Client: The target is an S24 family peptidase from Bacteroidales: MLFTDDRHRSIHEYVVGQQKSIEEVAEKLTALQSSDGYLLVPVYNFDAVGGMSATNDITDAPAYIEKYVPFAGAHDEDICVHVTGNSMIPTYSPGTLLLIRKVEGWREYFGYGHSFVLFLNDGRRILKEVRKFAENSKDFVLCVSHNKEYEPEELPKSMIVSVYKVIMALTNDGF

The starting design is an 81-residue minibinder: PSPEERRLLARQDRLQRRIGDLQGRIKAQINEFKSLKAAGAPEIDVQIARSIVRRLAAKLKVVKRQLAETEAAIEAVRAAQ

Folding the sequences together gives this model.
Amino acid sequence: MLFTDDRHRSIHEYVVGQQKSIEEVAEKLTALQSSDGYLLVPVYNFDAVGGMSATNDITDAPAYIEKYVPFAGAHDEDICVHVTGNSMIPTYSPGTLLLIRKVEGWREYFGYGHSFVLFLNDGRRILKEVRKFAENSKDFVLCVSHNKEYEPEELPKSMIVSVYKVIMALTNDGF
Amino acid sequence: PSPEERRLLARQDRLQRRIGDLQGRIKAQINEFKSLKAAGAPEIDVQIARSIVRRLAAKLKVVKRQLAETEAAIEAVRAAQ
Repeated sequence: MLFTDDRHRSIHEYVVGQQKSIEEVAEKLTALQSSDGYLLVPVYNFDAVGGMSATNDITDAPAYIEKYVPFAGAHDEDICVHVTGNSMIPTYSPGTLLLIRKVEGWREYFGYGHSFVLFLNDGRRILKEVRKFAENSKDFVLCVSHNKEYEPEELPKSMIVSVYKVIMALTNDGF
Repeated sequence: PSPEERRLLARQDRLQRRIGDLQGRIKAQINEFKSLKAAGAPEIDVQIARSIVRRLAAKLKVVKRQLAETEAAIEAVRAAQ
């Protein structure tokens, strides 16, 4: 059961028939989203376009979006990226699709012990388990790879631009 | 103005510019939705257009909250001077 005409007509009438703030129109449009319980989440490929700018937020760069995938239970700001390296094998193999969620207050509460995609100020994006760096947790985090061939690395918090928690991982085998 | 007040004012300016950019992008995407509906486009394309509006609107709410917090911080700094 897909969308009904009444929902689309209501949005159309609202936009055409009155001067409304763009925010009111957007809220009405989102309130009429299907009740099937999924959102279309953009899949970003940052390797396809030179690191132009995430001047504010990576969601401001639609040129990096290669497709949309449906996810039940996704939040509005969730995005997807593919795993491209082997540092997190066997947990996340290359090609795995990750649903990731921005952590806004990570300086106050990081949520140590989980896997994160970290966007760094030198343009790198890394996927690691992030642990507390006990010797200096104010200024550093400890990045741990699940691949045992990699050593843990201390990462200065000053290098981190944004933090995304891994929420779900999808592999070719079930999807 | 103090160095802290200058930092907060710079943040306020950046957030206001971002709000304007997001509002412009939302308006453009609503027009794209209308155009797709008028053309009888496939339902998946209509759903993608709606999802883009939804995501931009969600981001706008976050940025507006950040602006309100920044404005409160400016008021607090000025009251302490």

Where do they meet?

Consultant: Two binder helices lie across a site that includes the target's helical stretch from I22 to T30, its strand residues L39, L40, P42 and Y68, and an acidic region made up of D57, D60, D76, E77, D78 and E104. Every structure and every verdict on binding here comes from computation rather than experiment. Each variant is built on and compared with the best design so far, which we call the reference.

Client: The first mutation is I26→L, in binder helix 1, where the isoleucine rests against the target's I22. What happens?

Consultant: It is predicted to boost binding, and this variant becomes the reference. Leucine still meets the target's I22 and also reaches E23 and A26. Nearby, binder F33 and K34 gain contacts with the same target helix, although some others go, including binder Q23's hydrogen bond to target E23. Leucine branches farther from the backbone than isoleucine, which may suit this surface better.

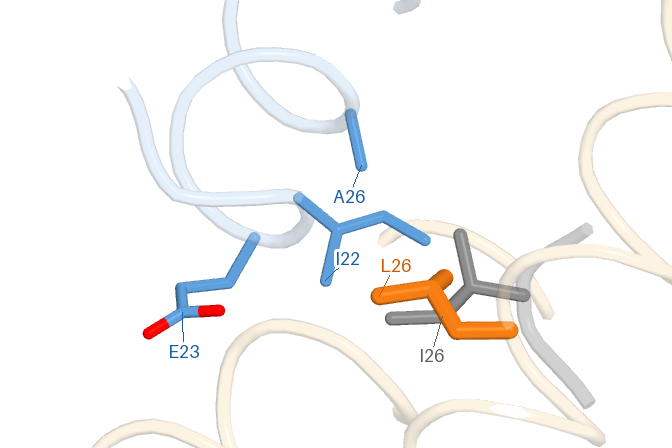
I26→L is shown with the old side chain in gray, the new one in orange, and target residues I22, E23 and A26 in blue. These views use one predicted model apiece and draw its polar contacts as dashes; the text counts only contacts that most of the models share.

Client: Next door, binder R25 forms a salt bridge with the target's D60. What about R25→M?

Consultant: Predicted binding is about the same, so the reference stands. Methionine only grazes D60, which suggests that this particular salt bridge contributes little.

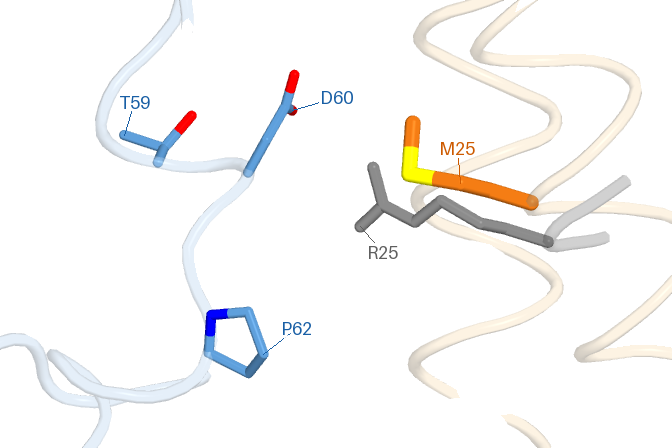
R25→M is shown with target residues T59, D60 and P62.

Client: L22, also in helix 1, has no lasting contact with the target. How does L22→F fare?

Consultant: It makes no real difference to predicted binding and is not kept. The ring settles against target D60, but binder R25 loses its salt bridge there and R18 stops packing against target D57. The gain and losses may cancel.

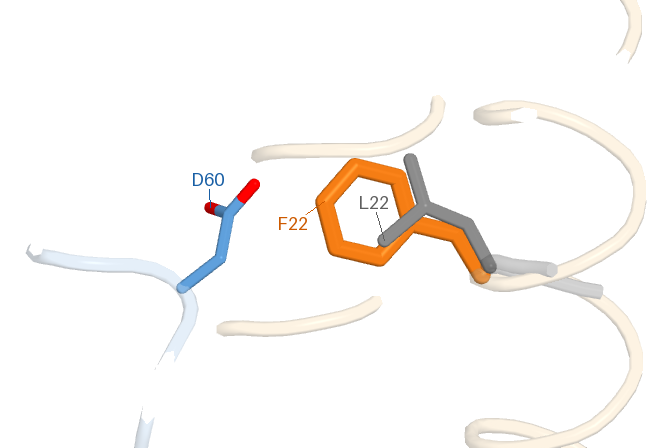
L22→F is shown beside target residue D60.

Client: Q23 in helix 1 just brushes the target's I22. What does Q23→Y do?

Consultant: That variant is predicted to bind worse, so glutamine stays. Tyrosine lies against target Q19, I22 and E23 and hydrogen-bonds to E23. Despite some gains elsewhere, binder L26 loses target E23, while binder F33 loses its packing and R54 a hydrogen bond at target T30. The bulky ring may make its own contacts at the expense of more useful ones.

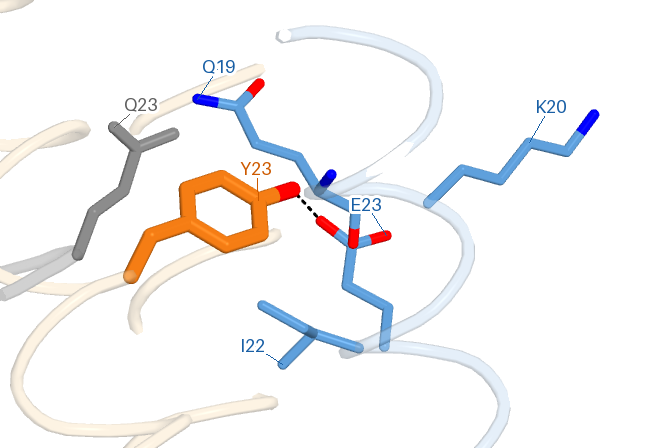
Q23→Y is shown with target residues Q19, K20, I22 and E23.

Client: In helix 2, V62 sits against the target's E104. What comes of V62→R?

Consultant: This variant is predicted to bind better and takes over as the reference. Arginine keeps that contact and forms salt bridges with target D57, E77 and E104. A long, positive side chain can reach carboxylates that valine cannot, which probably outweighs having the target's positive K102 close by.

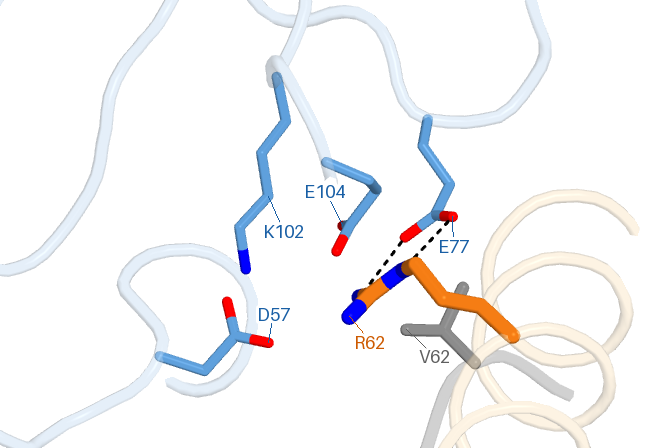
V62→R is shown among target residues D57, E77, K102 and E104.

Client: R18 in helix 1 leans on the target's D57 and makes salt bridges with both D57 and D60. And R18→Y?

Consultant: The mutation is predicted to boost binding, so it joins L26 and R62 in the reference. Tyrosine gives up the salt bridges, but lies against target N56 and D60 and hydrogen-bonds to D60. Binder R65 also gains a salt bridge to target E104. A rigid ring with a well-placed hydrogen bond seems to fit here better than a flexible charge.

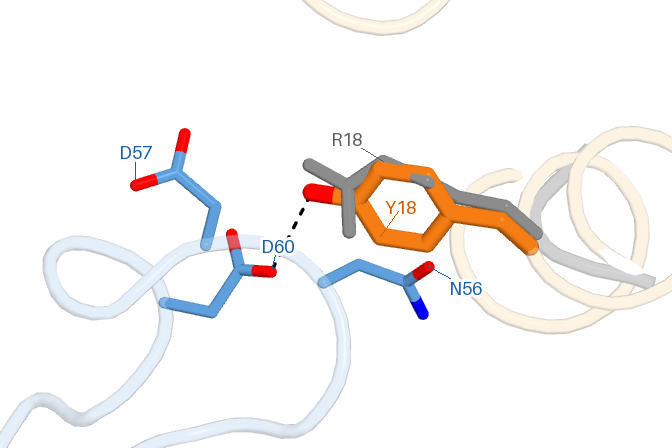
R18→Y is shown with target residues N56, D57 and D60.

Client: Binder R62 now pairs with the target's D57, E77 and E104 and also touches K102. How does R62→Y compare?

Consultant: It is predicted to diminish binding, and arginine is retained. Tyrosine rests against target K102 and E104 but cannot form the salt bridges. With both valine and tyrosine behind arginine, charge is the likely advantage at this position.

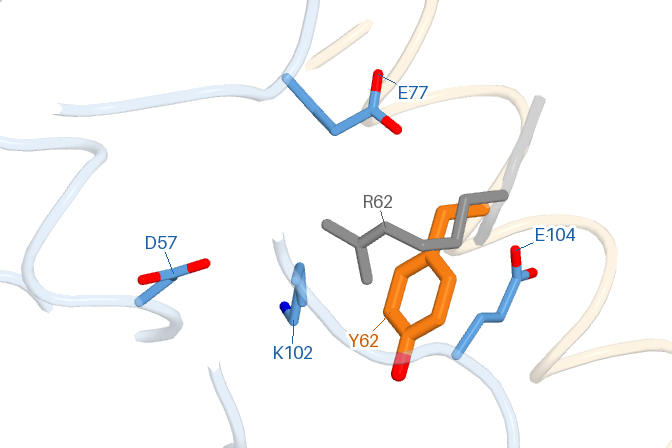
R62→Y is shown among target residues D57, E77, K102 and E104.

Client: Binder Y18 contacts the target's N56 and D60, with a hydrogen bond to the latter. What happens with Y18→F?

Consultant: The variant is predicted to bind far worse, so tyrosine stays. Phenylalanine holds no stable contact with the target, and the bridge from binder R65 to target E104 disappears. The side chains differ only by the hydroxyl, so its hydrogen bond probably anchors the ring on this polar surface.

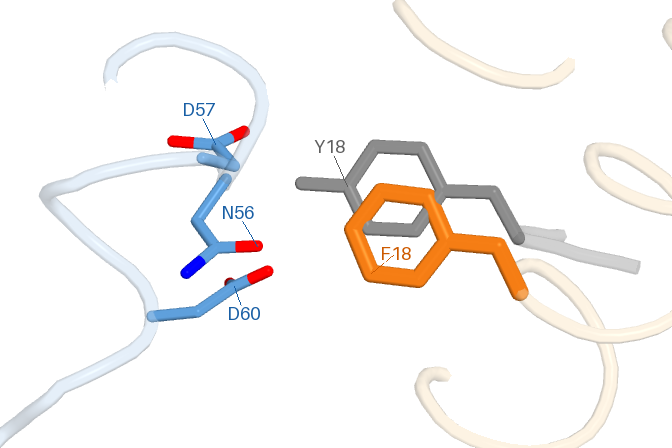
Y18→F is shown with target residues N56, D57 and D60.

Client: Binder L26 lies against the target's I22, E23 and A26. What is the effect of L26→A?

Consultant: Predicted binding hardly moves, and the reference keeps leucine. Alanine only skims target I22, while binder Q23 picks up contact with that residue. This may compensate, but the contacts do not really explain why leucine beats isoleucine yet ties with alanine.

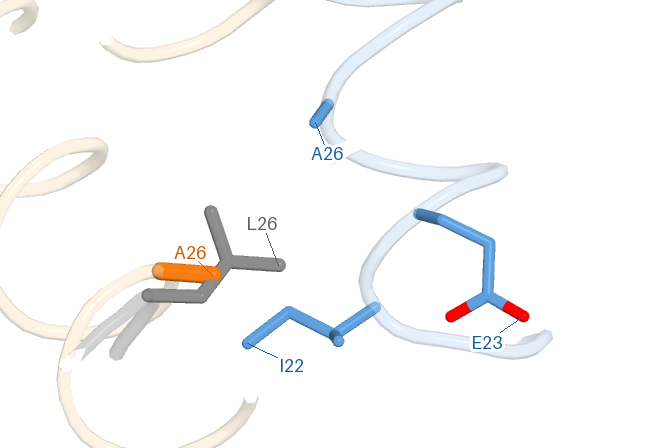
L26→A is shown with target residues I22, E23 and A26.

Client: I52 in helix 2 touches the target's Y68. What about I52→M?

Consultant: The two are predicted to bind about equally, so isoleucine remains. Methionine meets the same target ring, and either hydrophobic side chain appears adequate for covering it.

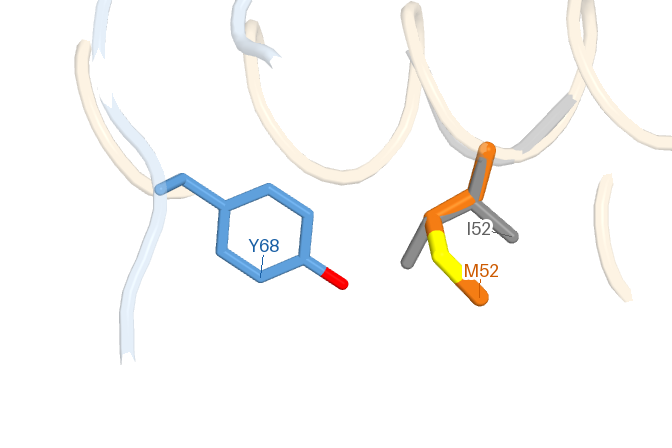
I52→M is shown beside target residue Y68.

Client: K59 in helix 2 makes salt bridges with the target's D57 and D60 and a hydrogen bond to T59. How does K59→R turn out?

Consultant: It is predicted to diminish binding and is set aside. Arginine keeps the links to target T59 and D60, but bridges to E77 in place of D57. Since the charge is unchanged, its placement probably matters: lysine's compact amino group may fit between the aspartates better than arginine's broad tip.

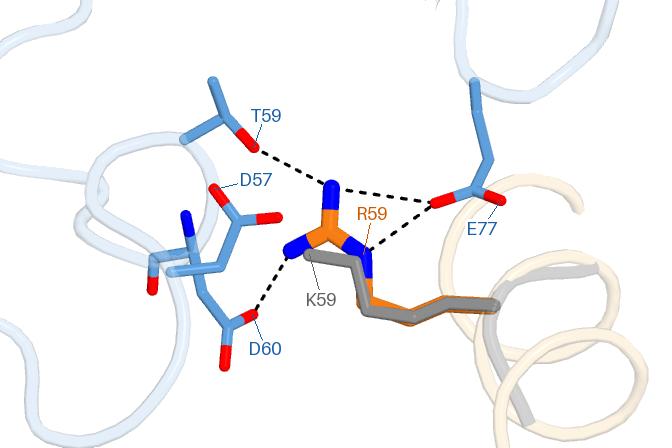
K59→R is shown with target residues D57, T59, D60 and E77.

Client: R54, in the same helix, lies against the target's T30 and D76. It hydrogen-bonds to T30's side chain and backbone and forms a salt bridge with D76. What does R54→L do?

Consultant: This variant is predicted to bind worse, leaving the reference unchanged. Leucine still touches target T30, but the hydrogen bonds and salt bridge are gone, as is binder R65's bridge to target E104. Hydrophobic contact alone apparently cannot replace those polar links.

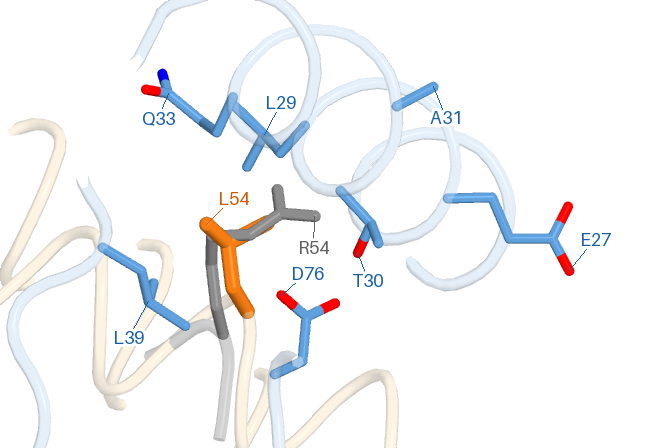
R54→L is shown with nearby target residues, including T30, L39 and D76.

Client: And R54→Y, replacing that same arginine between the target's T30 and D76?

Consultant: It is predicted to diminish binding greatly, so arginine stays. Tyrosine rests on target L39 and D76 without arginine's polar links, and the binder shifts its position. Helix 1 loses contacts with target E23, A26 and L29, suggesting that making room for the ring disturbs the wider interface.

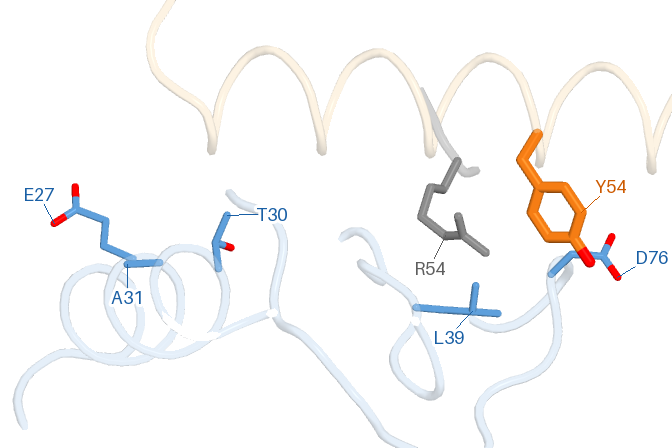
R54→Y is shown with target residues E27, T30, A31, L39 and D76.

Client: Back at binder K59, with its links to the target's D57, T59 and D60, what comes of K59→L?

Consultant: The variant is predicted to bind much worse and is dropped. Leucine sits against target D57 and D60 with no salt bridge or hydrogen bond, and binder Y18 loses its packing against D60. Covering carboxylates without offering them a polar partner is likely to be costly.

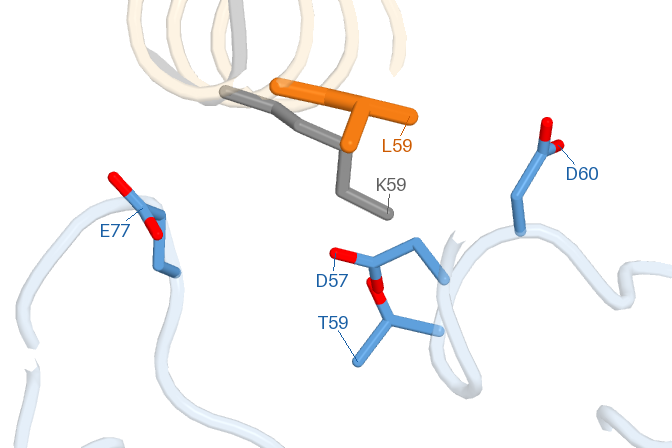
K59→L is shown with target residues D57, T59, D60 and E77.

Client: Binder Q23 has only a glancing contact with the target's I22. How about Q23→V?

Consultant: Binding is predicted to stay about level, and glutamine remains. Valine's contact with I22 is just as faint. This position seems to tolerate a small replacement more readily than a large one such as tyrosine.

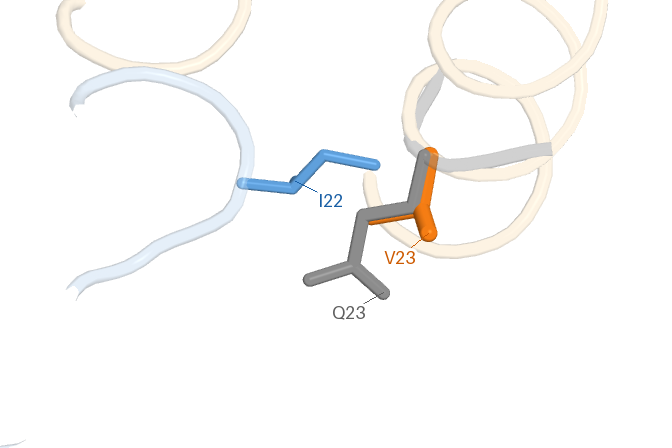
Q23→V is shown beside target residue I22.

Client: In the current reference, binder R25 both rests on the target's D60 and forms a salt bridge with it. What happens with R25→K?

Consultant: No appreciable change in binding is predicted, so the reference holds. Lysine makes no persistent target contact. As with methionine here, the salt bridge appears dispensable.

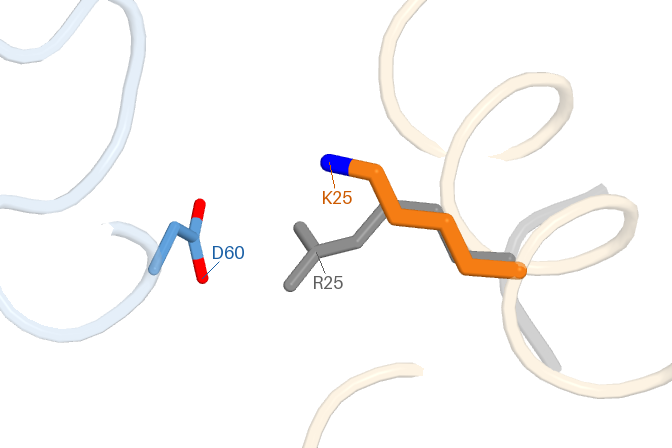
R25→K is shown beside target residue D60.

Client: What about K59→G, at the binder lysine that bridges the target's D57 and D60 and hydrogen-bonds to T59?

Consultant: That is predicted to diminish binding sharply, and lysine is retained. Glycine loses those links and scarcely reaches target E77. Binder Y18 trades target N56 for D57, and binder D21 ends up near the similarly negative target D60. The missing positive charge is a likely cause, and glycine may also loosen the helix.

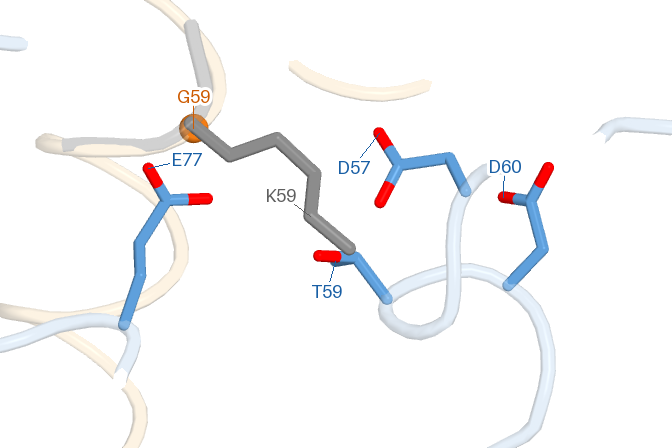
K59→G is shown with target residues D57, T59, D60 and E77.

Client: S51 in helix 2 touches the target's L40 and hydrogen-bonds to its backbone. How does S51→I fare?

Consultant: It is predicted to bind about as well as the reference and is not carried forward. Isoleucine contacts target L39, L40 and Y68 but gives up the hydrogen bond. Binder Q47 also loses target L40, and binder R55 loses its bond to the backbone of target E77. The added hydrophobic contact may simply balance these losses.

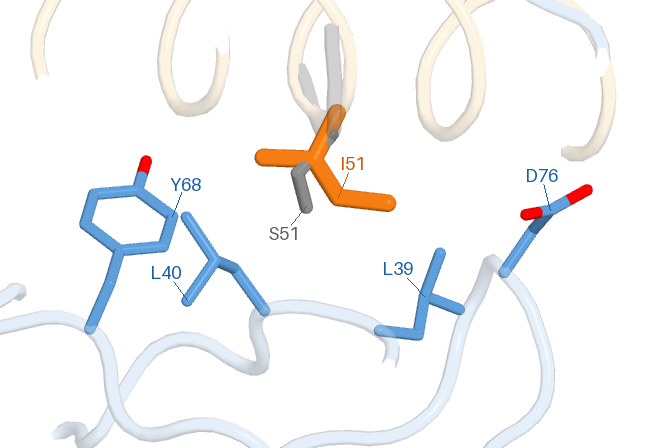
S51→I is shown with target residues L39, L40, Y68 and D76.

Client: Which design comes out best overall?

Consultant: The one carrying I26→L, V62→R and R18→Y. It is predicted to bind far better than the start, and its interface is modelled with confidence. Its sequence is: PSPEERRLLARQDRLQRYIGDLQGRLKAQINEFKSLKAAGAPEIDVQIARSIVRRLAAKLKRVKRQLAETEAAIEAVRAAQ

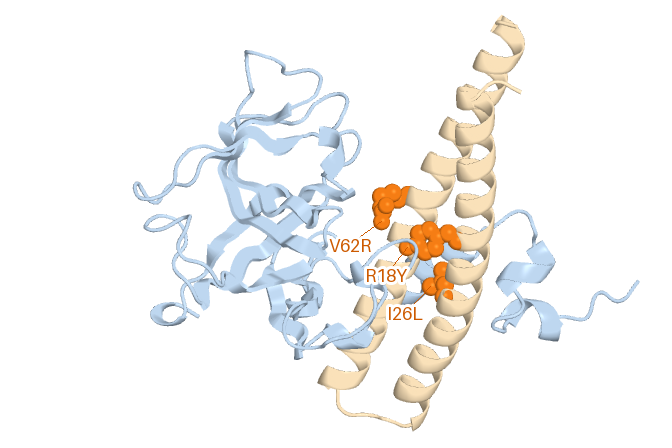
The whole final complex is shown with the target in pale blue, the binder in pale orange, and the side chains that differ from the start as orange spheres.

Client: So what does this target want from a binder?

Consultant: The predictions favor precisely placed polar partners for its acidic region. On the binder, that means lysine at 59 for target D57, T59 and D60; arginine at 62 for target D57, E77 and E104; and arginine at 54 for target T30 and D76. At binder position 18 they favor tyrosine, whose hydroxyl reaches target D60, even over a positive charge.

Hydrophobic contacts lie alongside, with binder L26, I30 and F33 on the target's helix and binder I48 and I52 on its Y68. Where these are varied, the demands look looser: leucine is favored over isoleucine at 26, although alanine does about as well, and methionine can stand in at 52. Binder positions 22, 25 and 51 also tolerate the replacements tried.

The predictions argue against removing the hydroxyl at binder position 18, putting uncharged residues at 54, 59 or 62, exchanging lysine for arginine at 59, or placing a bulky ring at 23. They favor preserving the polar links at 18, 54, 59 and 62 over adding packing at their expense.